# Designing a Minibinder Against a Phage Head-Tail Adaptor

The target is a phage head-tail adaptor from Actinomycetes, and the binder is a minibinder of 68 residues.

Target sequence: MASLGSMRTTIDLIQPTVVRDKAGFTTTRDEVKATVRAQIEVRHASSAWVNRAAYSKADVLFRIRSFPGLSVTTDMEISGPDGRYVIDAVEVIGRYVEILAHQITPEGR

Starting design: ESEMLRLVRAFLEELLRRGQLGRKQKEIIERFRGVAEAEGVPFDAEQEEEAKREAFRFMVREYRRANQ

Predicted starting complex, target first:
């Protein structure tokens, strides 16, 4: 269904980290772990049927090449051309990493 | 194939039926660990990785079905 033949979208893999200041308050700092090219399979709003159970979180499937030293976890987030995503599931499959994610900062608020 | 794989698939089907498949993979696996323990099915680190792969495959299949 989705086009998987193009890795033409640039995304940032981001690790939010909790940093405690000298006053004891915690803040979150984003660390860009990698900037990579990805294939993107986007959910179609006009699909004939929507399975509520399957749609509660994931909006997108990313596919990137696996690199030595790159570890993608569900604690990470993705910054893409149209917003920010939380990673719901990840799996390494051969030379690729597939990532299910959902958007948290929708474009055009 | 394995007893663990059959059990995890049944568990994932139940989550789908209940509308609870949208949980994070990590949470699904932790809940499954409890099921495996209750059923007396071994669930070591290698089996956990296999279950993660199966859960991911199941989640992607359902994601793609919903996109049609």
């Amino acid at each position: 269904m989705a086009s998987l033949g193009s890795m033409r979208t640039t995304i940032d893999l981001i690790q939010p980290t909790v940093v405690r200041d000298k006053a004891g308050f915690t803040t979150t700092r984003d660390e860009v772990k990698a900037t990579v090219r990805a294939q993107i399979e986007v959910r179609h709003a006009s699909s004939a049927w929507v399975n509520r159970a399957a749609y509660s979180k994931a909006d997108v499937l990313f596919r990137i090449r696996s690199f030595p030293g790159l570890s993608v976890t569900t604690d990470m987030e993705i910054s893409g051309p149209d917003g920010r995503y939380v990673i719901d599931a990840v799996e390494v499959i051969g030379r690729y990493v597939e990532i299910l994610a959902h958007q948290i900062t929708p474009e055009g608020r | 194939e394995s007893e663990m794989l059959r059990l995890v698939r049944a568990f994932l089907e139940e989550l789908l039926r209940r509308g609870q498949l949208g949980r994070k993979q990590k949470e699904i696996i932790e809940r499954f660990r409890g099921v495996a323990e209750a059923e007396g099915v071994p669930f070591d680190a290698e089996q956990e990785e296999e279950a993660k792969r199966e859960a991911f495959r199941f989640m992607v299949r359902e994601y793609r079905r919903a996109n049609q």

Every structure and every binding outcome below is a computer prediction, not a laboratory measurement.

## The middle of helix 3

The first design carries M59->N/R64->K, and it is probably a looser binder than the starting design, which remains the best design so far. In the starting design, M59 packs on the target's A89 and L100, while R64 forms a salt bridge with the target's E41. With both substitutions in place, the model no longer settles on a reliable pose. Asparagine is smaller and more polar than methionine, so it probably suits the greasy A89/L100 surface poorly. Lysine keeps the positive charge, but the two changes cannot be separated.

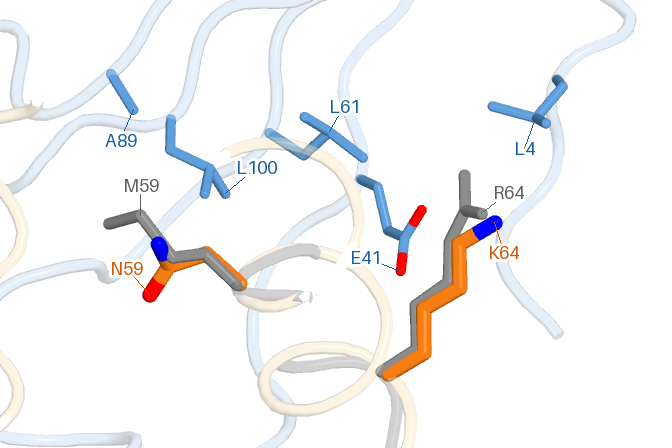
M59->N/R64->K laid onto the earlier design's pose, with the old side chains in gray, the new ones in orange and the target's L4, E41, L61, A89 and L100 in blue. These views use one predicted model apiece and draw its polar contacts as dashes; the description keeps to bonds found in a majority of the models.

The next design changes one residue, F56->N, and in terms of binding the target this presumably makes the binder inferior to the best design so far. F56 sits on helix 3, where its ring packs on the target's A89, V90, E91, E98 and L100. With N56 the predicted placement becomes unreliable. The likely reason is that a short, polar side chain cannot replace a large hydrophobic one across so broad a contact. The substitution is dropped.

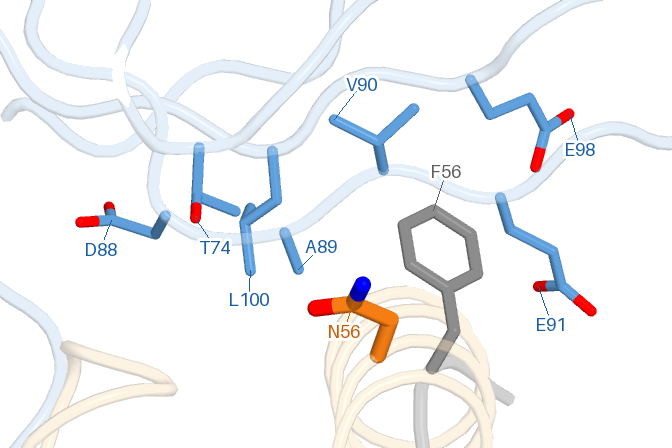
F56->N, shown with the target's T74, D88, A89, V90, E91, E98 and L100.

## The loop and the start of helix 2

When K24->A/Q25->Y is made, binding to the target is likely to be poorer. K24, in the loop before helix 2, hydrogen-bonds through its side chain to the backbone of the target's T74. Q25, which opens the helix, pairs backbone to backbone with D88, packs on A89 and reaches the backbone of V90 with its side chain. None of these contacts can be relied on in the new design. Alanine has no polar group with which to replace lysine's hydrogen bond, and that may contribute, but the share owed to Y25 is unknown. The best design so far is unchanged.

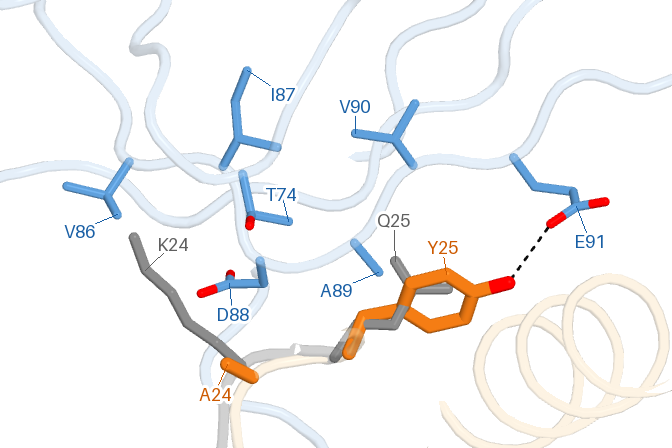
K24->A/Q25->Y, shown with the target's T74, V86, I87, D88, A89, V90 and E91.

## The tail end of helix 3

Q68->E, at the binder's last residue, probably does not alter affinity for the target, according to the model. Neither Q68 nor E68 holds a steady contact with the target, which fits the flat result. Nearby, the side chain of N67 gains a hydrogen bond to the backbone of the target's H44, but this brings no predicted advantage. The substitution is not carried forward.

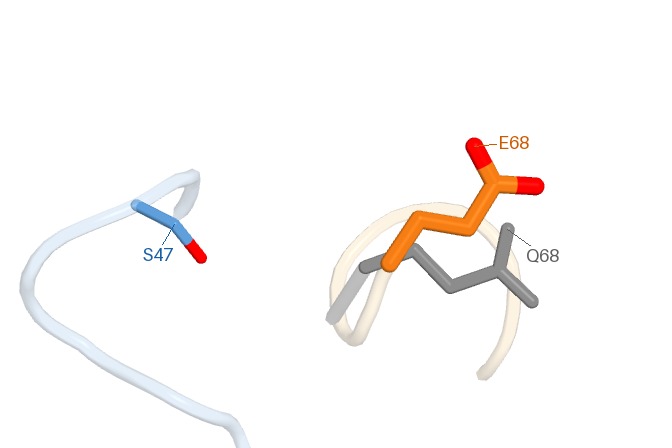
Q68->E, shown with the target's S47.

With A66->F, the overall complex seems just as tightly bound. A66 packs on the target's Y55 in the best design so far, whereas F66 finds no steady contact. The pose shifts, and the binder's R23 now forms a salt bridge with the target's D59 and packs on D88 and H102, while Y63 stops packing on A58. The gains and losses may roughly cancel. A66 is kept.

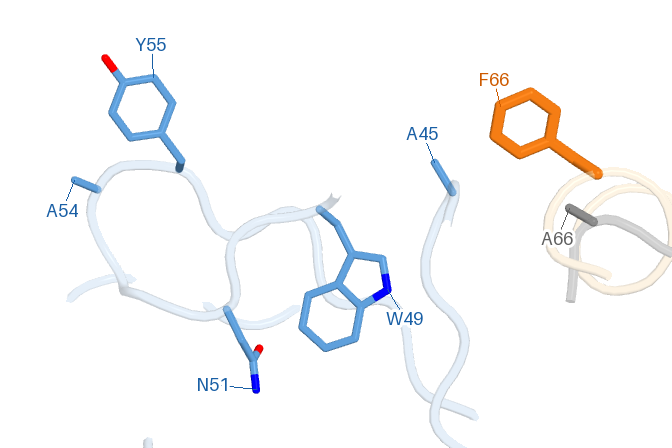
A66->F, shown with the target's A45, W49, N51, A54 and Y55.

## Facing E91

The effect of Q20->E/R53->L on binding is predicted to be favorable, and both substitutions are carried forward. Position 20 lies in a loop and has no steady contact with the target before or after. On helix 3, R53 packs only on the target's E91. L53 packs on both E91 and I93, and its backbone hydrogen-bonds to E91. Elsewhere, Q25 gains a hydrogen bond to E91 and F56 begins packing on I93. Leucine's hydrophobic side chain is probably a better match for I93 than a charged arginine, although the pair was never split.

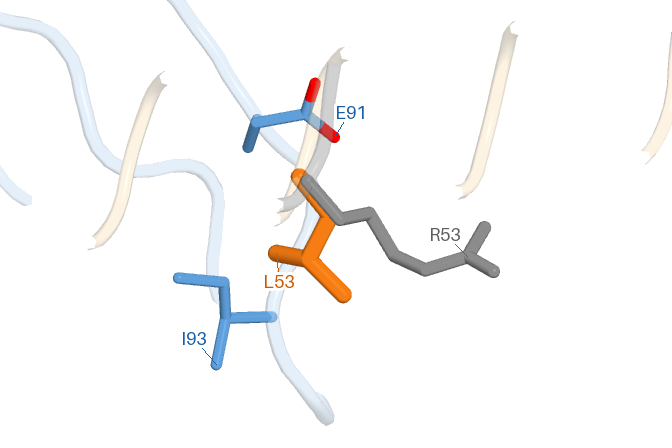
R53->L, shown with the target's E91 and I93.

The next design, L16->H/F56->W, is probably far looser than the new best design so far. L16, on helix 1, packs on the target's Y55, and F56 now covers A89, V90, E91, I93, E98 and L100. The model gives no dependable position for either replacement. Tryptophan is aromatic like phenylalanine but bulkier, so it may not fit the same space; histidine is more polar than leucine. Either change could be responsible, and neither is kept.

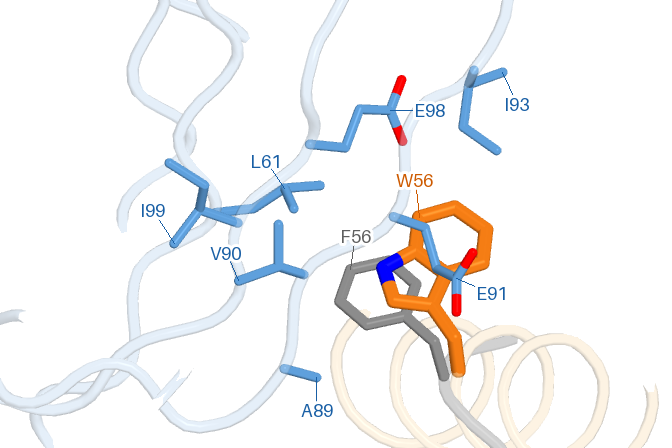
F56->W, shown with the target's L61, A89, V90, E91, I93, E98 and I99.

Q25->Y/K52->S presumably makes the binder far inferior to the best design so far. Q25 is now richly connected, through D88, A89, the backbone of V90 and E91, while K52 on helix 3 only grazes E91. The new pose is not trustworthy. Tyrosine is larger than glutamine and lacks its amide group, so it may be unable to keep the same set of polar contacts. Because K52 changes too, that remains a suspicion, and the design is set aside.

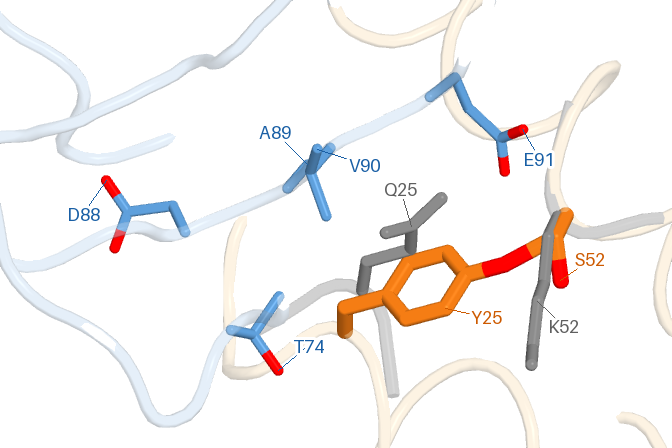
Q25->Y/K52->S laid onto the earlier design's pose, with the target's T74, D88, A89, V90 and E91.

## Around E41 and Y55

If M59->N/R64->Y is made, binding to the target is likely to be much poorer. M59 packs on the target's A89, and R64 holds its salt bridge with E41. The model cannot place the new side chains with confidence. Tyrosine carries no positive charge to pair with E41, and asparagine again puts a polar group where methionine was, so both changes are plausible causes. The best design so far stands.

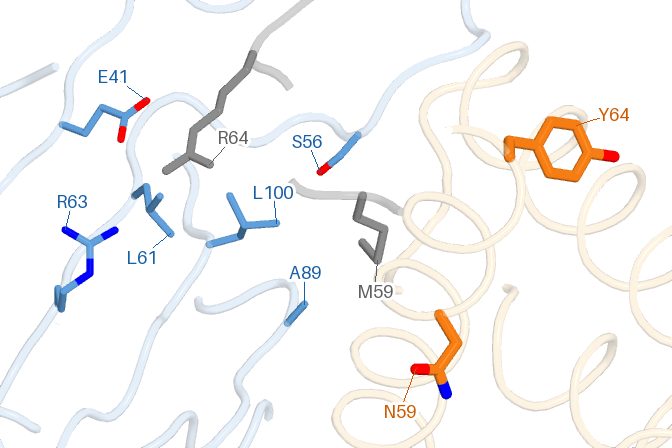
M59->N/R64->Y laid onto the earlier design's pose, with the target's E41, S56, L61, R63, A89 and L100.

Per the model, L16->G/K52->L probably lowers affinity for the target by a large margin. L16 packs on the target's Y55, and K52 makes only marginal contact with E91. No reliable pose emerges for the pair. Glycine has no side chain to offer Y55, and its flexibility may also disturb helix 1, but the effect of L52 is mixed in. Both residues revert.

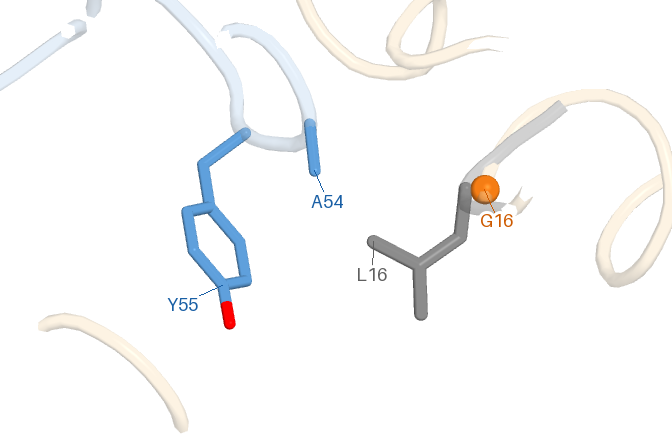
L16->G laid onto the earlier design's pose, with the target's A54 and Y55.

With A66->W, the overall complex seems far more loosely bound. A66 has only a slight contact with the target's R43 in the best design so far, so little is lost by removing it. The trouble more likely comes from what is added: tryptophan is much larger than alanine, and larger than phenylalanine, and may crowd this end of the interface. The model finds no dependable pose, and A66 stays.

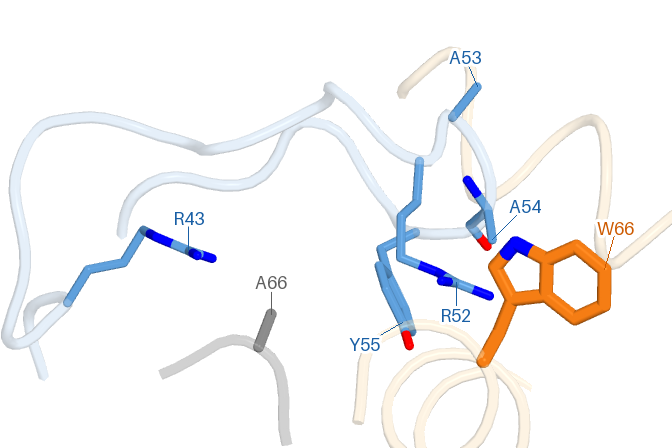
A66->W laid onto the earlier design's pose, with the target's R43, R52, A53, A54 and Y55.

## The two rings of helix 3

For F56->L/Y63->L, the predicted effect on binding is strongly unfavorable. F56 packs on the target's A89, V90, E91, I93, E98 and L100. Y63 packs on E41, R43, A58, D59, V60, L61 and L100, and its side chain hydrogen-bonds to the backbone of E41. Leucine is hydrophobic but has no aromatic ring, so the design gives up two broad, flat surfaces at once. The pose is no longer reliable, and the two losses cannot be weighed separately. Neither leucine is kept.

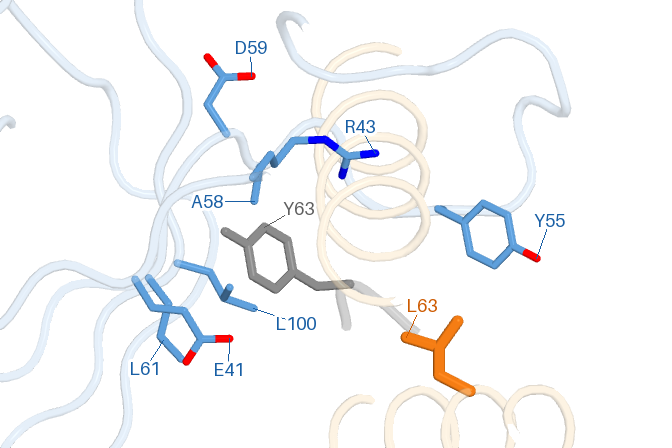
Y63->L laid onto the earlier design's pose, with the target's E41, R43, Y55, A58, D59, L61 and L100.

F56->V/Y63->T is also probably far looser than the best design so far. The same two sets of contacts are at stake, and again the model cannot settle the complex. Valine and threonine are both much smaller than the rings they replace, so they probably leave much of the target's surface uncovered. Which position matters more is not shown, and both rings are restored.

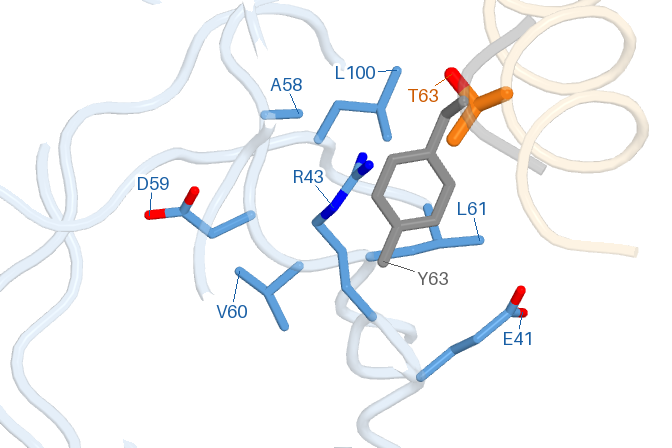
Y63->T laid onto the earlier design's pose, with the target's E41, R43, A58, D59, V60, L61 and L100.

Y63->F on its own presumably makes the binder far superior to the best design so far, and it is carried forward. F63 keeps every packing contact of the tyrosine, on E41, R43, A58, D59, V60, L61 and L100. Only the hydrogen bond to the backbone of E41 disappears. The two side chains differ by a single hydroxyl, so the inference is that burying this polar group costs more than its hydrogen bond returns.

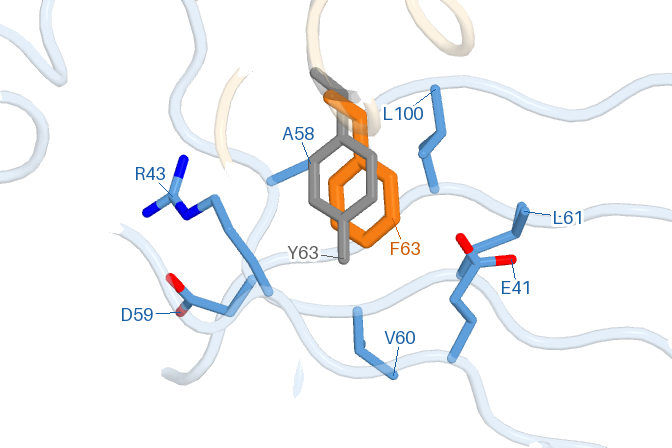
Y63->F, shown with the target's E41, R43, A58, D59, V60, L61 and L100.

## Helix 2 and the Y55 side

If K26->H is made, binding to the target is likely to be much poorer. K26, on helix 2, forms a salt bridge with the target's D75, and with H26 the pose becomes unreliable. Losing one salt bridge does not obviously account for so large a predicted drop, and the contacts offer no fuller explanation. K26 is retained.

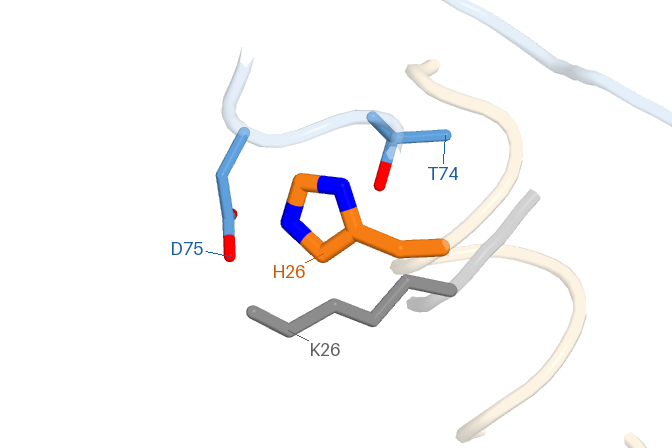
K26->H laid onto the earlier design's pose, with the target's T74 and D75.

L21->V/M59->W probably lowers affinity for the target substantially, per the model. L21, in the loop after helix 1, packs on the target's Y55, and M59 packs on A89. Neither contact survives in a dependable pose. Valine is only a little smaller than leucine, whereas tryptophan is far bulkier than methionine, so crowding at position 59 is the likelier problem, though not an isolated one. Both changes are discarded.

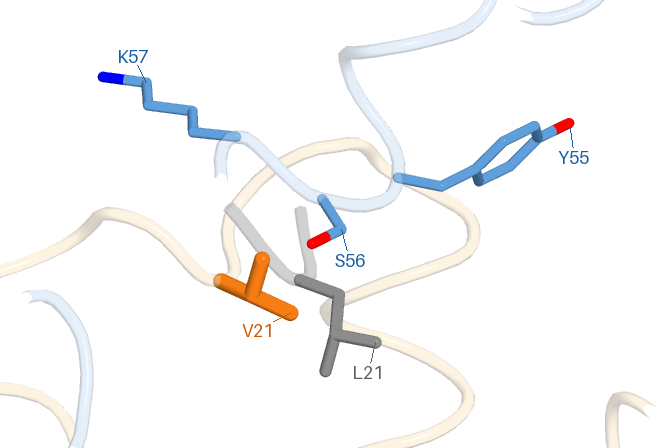
L21->V laid onto the earlier design's pose, with the target's Y55, S56 and K57.

## Position 63 and its partners

With K52->R/F63->I, the overall complex seems more loosely bound. R52 grazes E91 just as K52 does. I63, however, packs only on the target's R43 and D59, where F63 covers seven residues. The pose shifts: R23 gains a salt bridge with D59 and packing on D88 and H102, while K24, Q25 and K26 lose polar contacts with T74, V90 and D75. Isoleucine lacks the ring's broad face, which probably explains much of the lost packing. F63 and K52 stay.

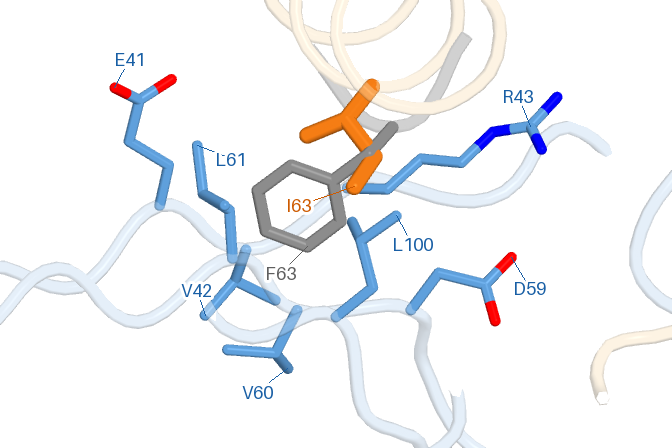
F63->I, with the old binder laid onto the new pose and the target's E41, V42, R43, D59, V60, L61 and L100.

The predicted effect of Q25->E/F63->Y is strongly unfavorable. F63->Y alone would restore an earlier design already predicted to be far weaker, so much of the drop may come from the returning hydroxyl. E25 also places a negative charge near the target's acidic D88 and E91, which may add repulsion. The pose is unreliable, the shares cannot be divided, and neither change is kept.

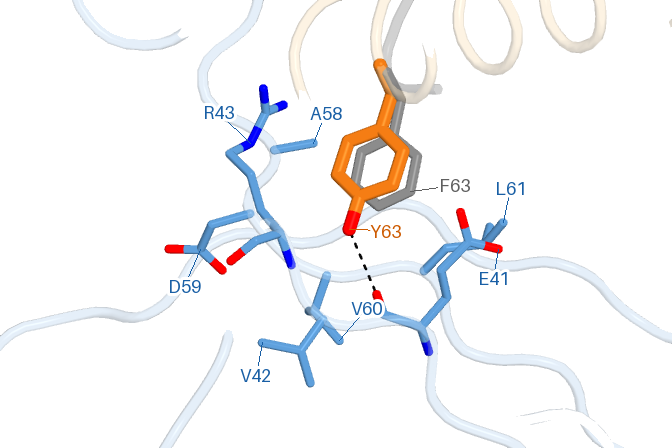
F63->Y, shown with the target's E41, V42, R43, A58, D59, V60 and L61.

## The D75 side of helix 2

K26->D is probably a tighter binder than the best design so far, and it is carried forward. The salt bridge between K26 and the target's D75 is lost, and D26 merely grazes T74. K24 also gives up its hydrogen bond to the backbone of T74, and F63 its packing on A58. In return, R23 forms a salt bridge with D59 and packs on D88 and H102. This pairing of opposite charges may help, yet R23 made the same gains in designs that did not improve, so the contacts explain the result only in part.

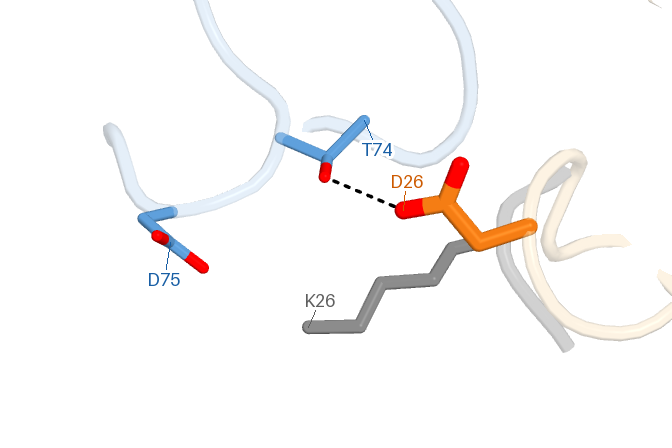
K26->D, shown with the target's T74 and D75.

The best design overall is this last one, which carries Q20->E, K26->D, R53->L and Y63->F. It is predicted to bind far better than the starting design.

Final design: ESEMLRLVRAFLEELLRRGELGRKQDEIIERFRGVAEAEGVPFDAEQEEEAKLEAFRFMVREFRRANQ

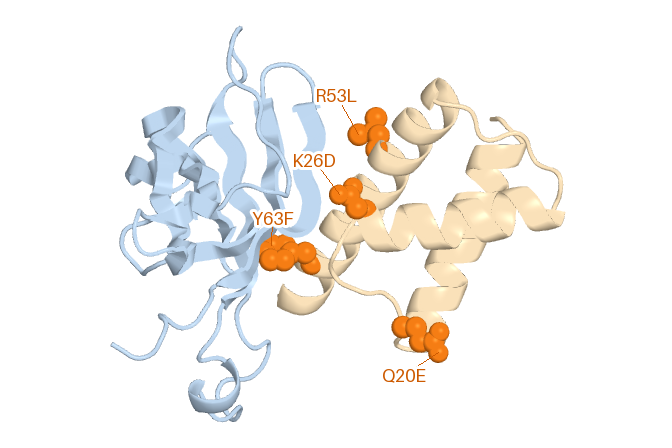
The whole final complex, with the target in pale blue, the binder in pale orange and the side chains that differ from the starting design as orange spheres.

## What this target wants from a binder

The predictions favor a hydrophobic face on helix 3. Position 63 carries the clearest lesson: phenylalanine, covering the target's E41 to R43 and D59 to L61 stretches along with L100, is strongly preferred to tyrosine. Leucine, threonine and isoleucine also did worse there, though always alongside a second change. Position 56 favors phenylalanine too, across A89 to E91, I93, E98 and L100. Asparagine alone weakened binding, and tryptophan, leucine and valine did no better in combination.

Around these rings, the predictions favor leucine at 53, against E91 and I93, although it arrived together with Q20->E. They favor methionine at 59 over asparagine or tryptophan, and arginine at 64 to pair with E41, but those alternatives were tested only in pairs. Position 66 is best kept small: phenylalanine was neutral and tryptophan costly.

At the other edge, Q25 is worth keeping for its hydrogen bonds to D88, V90 and E91, again with the doubt that its replacements never came alone. In the final model, R23 and K24 supply positive charge to the target's acidic D59 and D88. Position 26 favors aspartate over lysine and lysine over histidine, an order that simple charge pairing with D75 does not explain.

What the predictions advise against is polar or undersized side chains beneath helix 3, oversized ones at 66 and perhaps 59, and a buried hydroxyl at 63.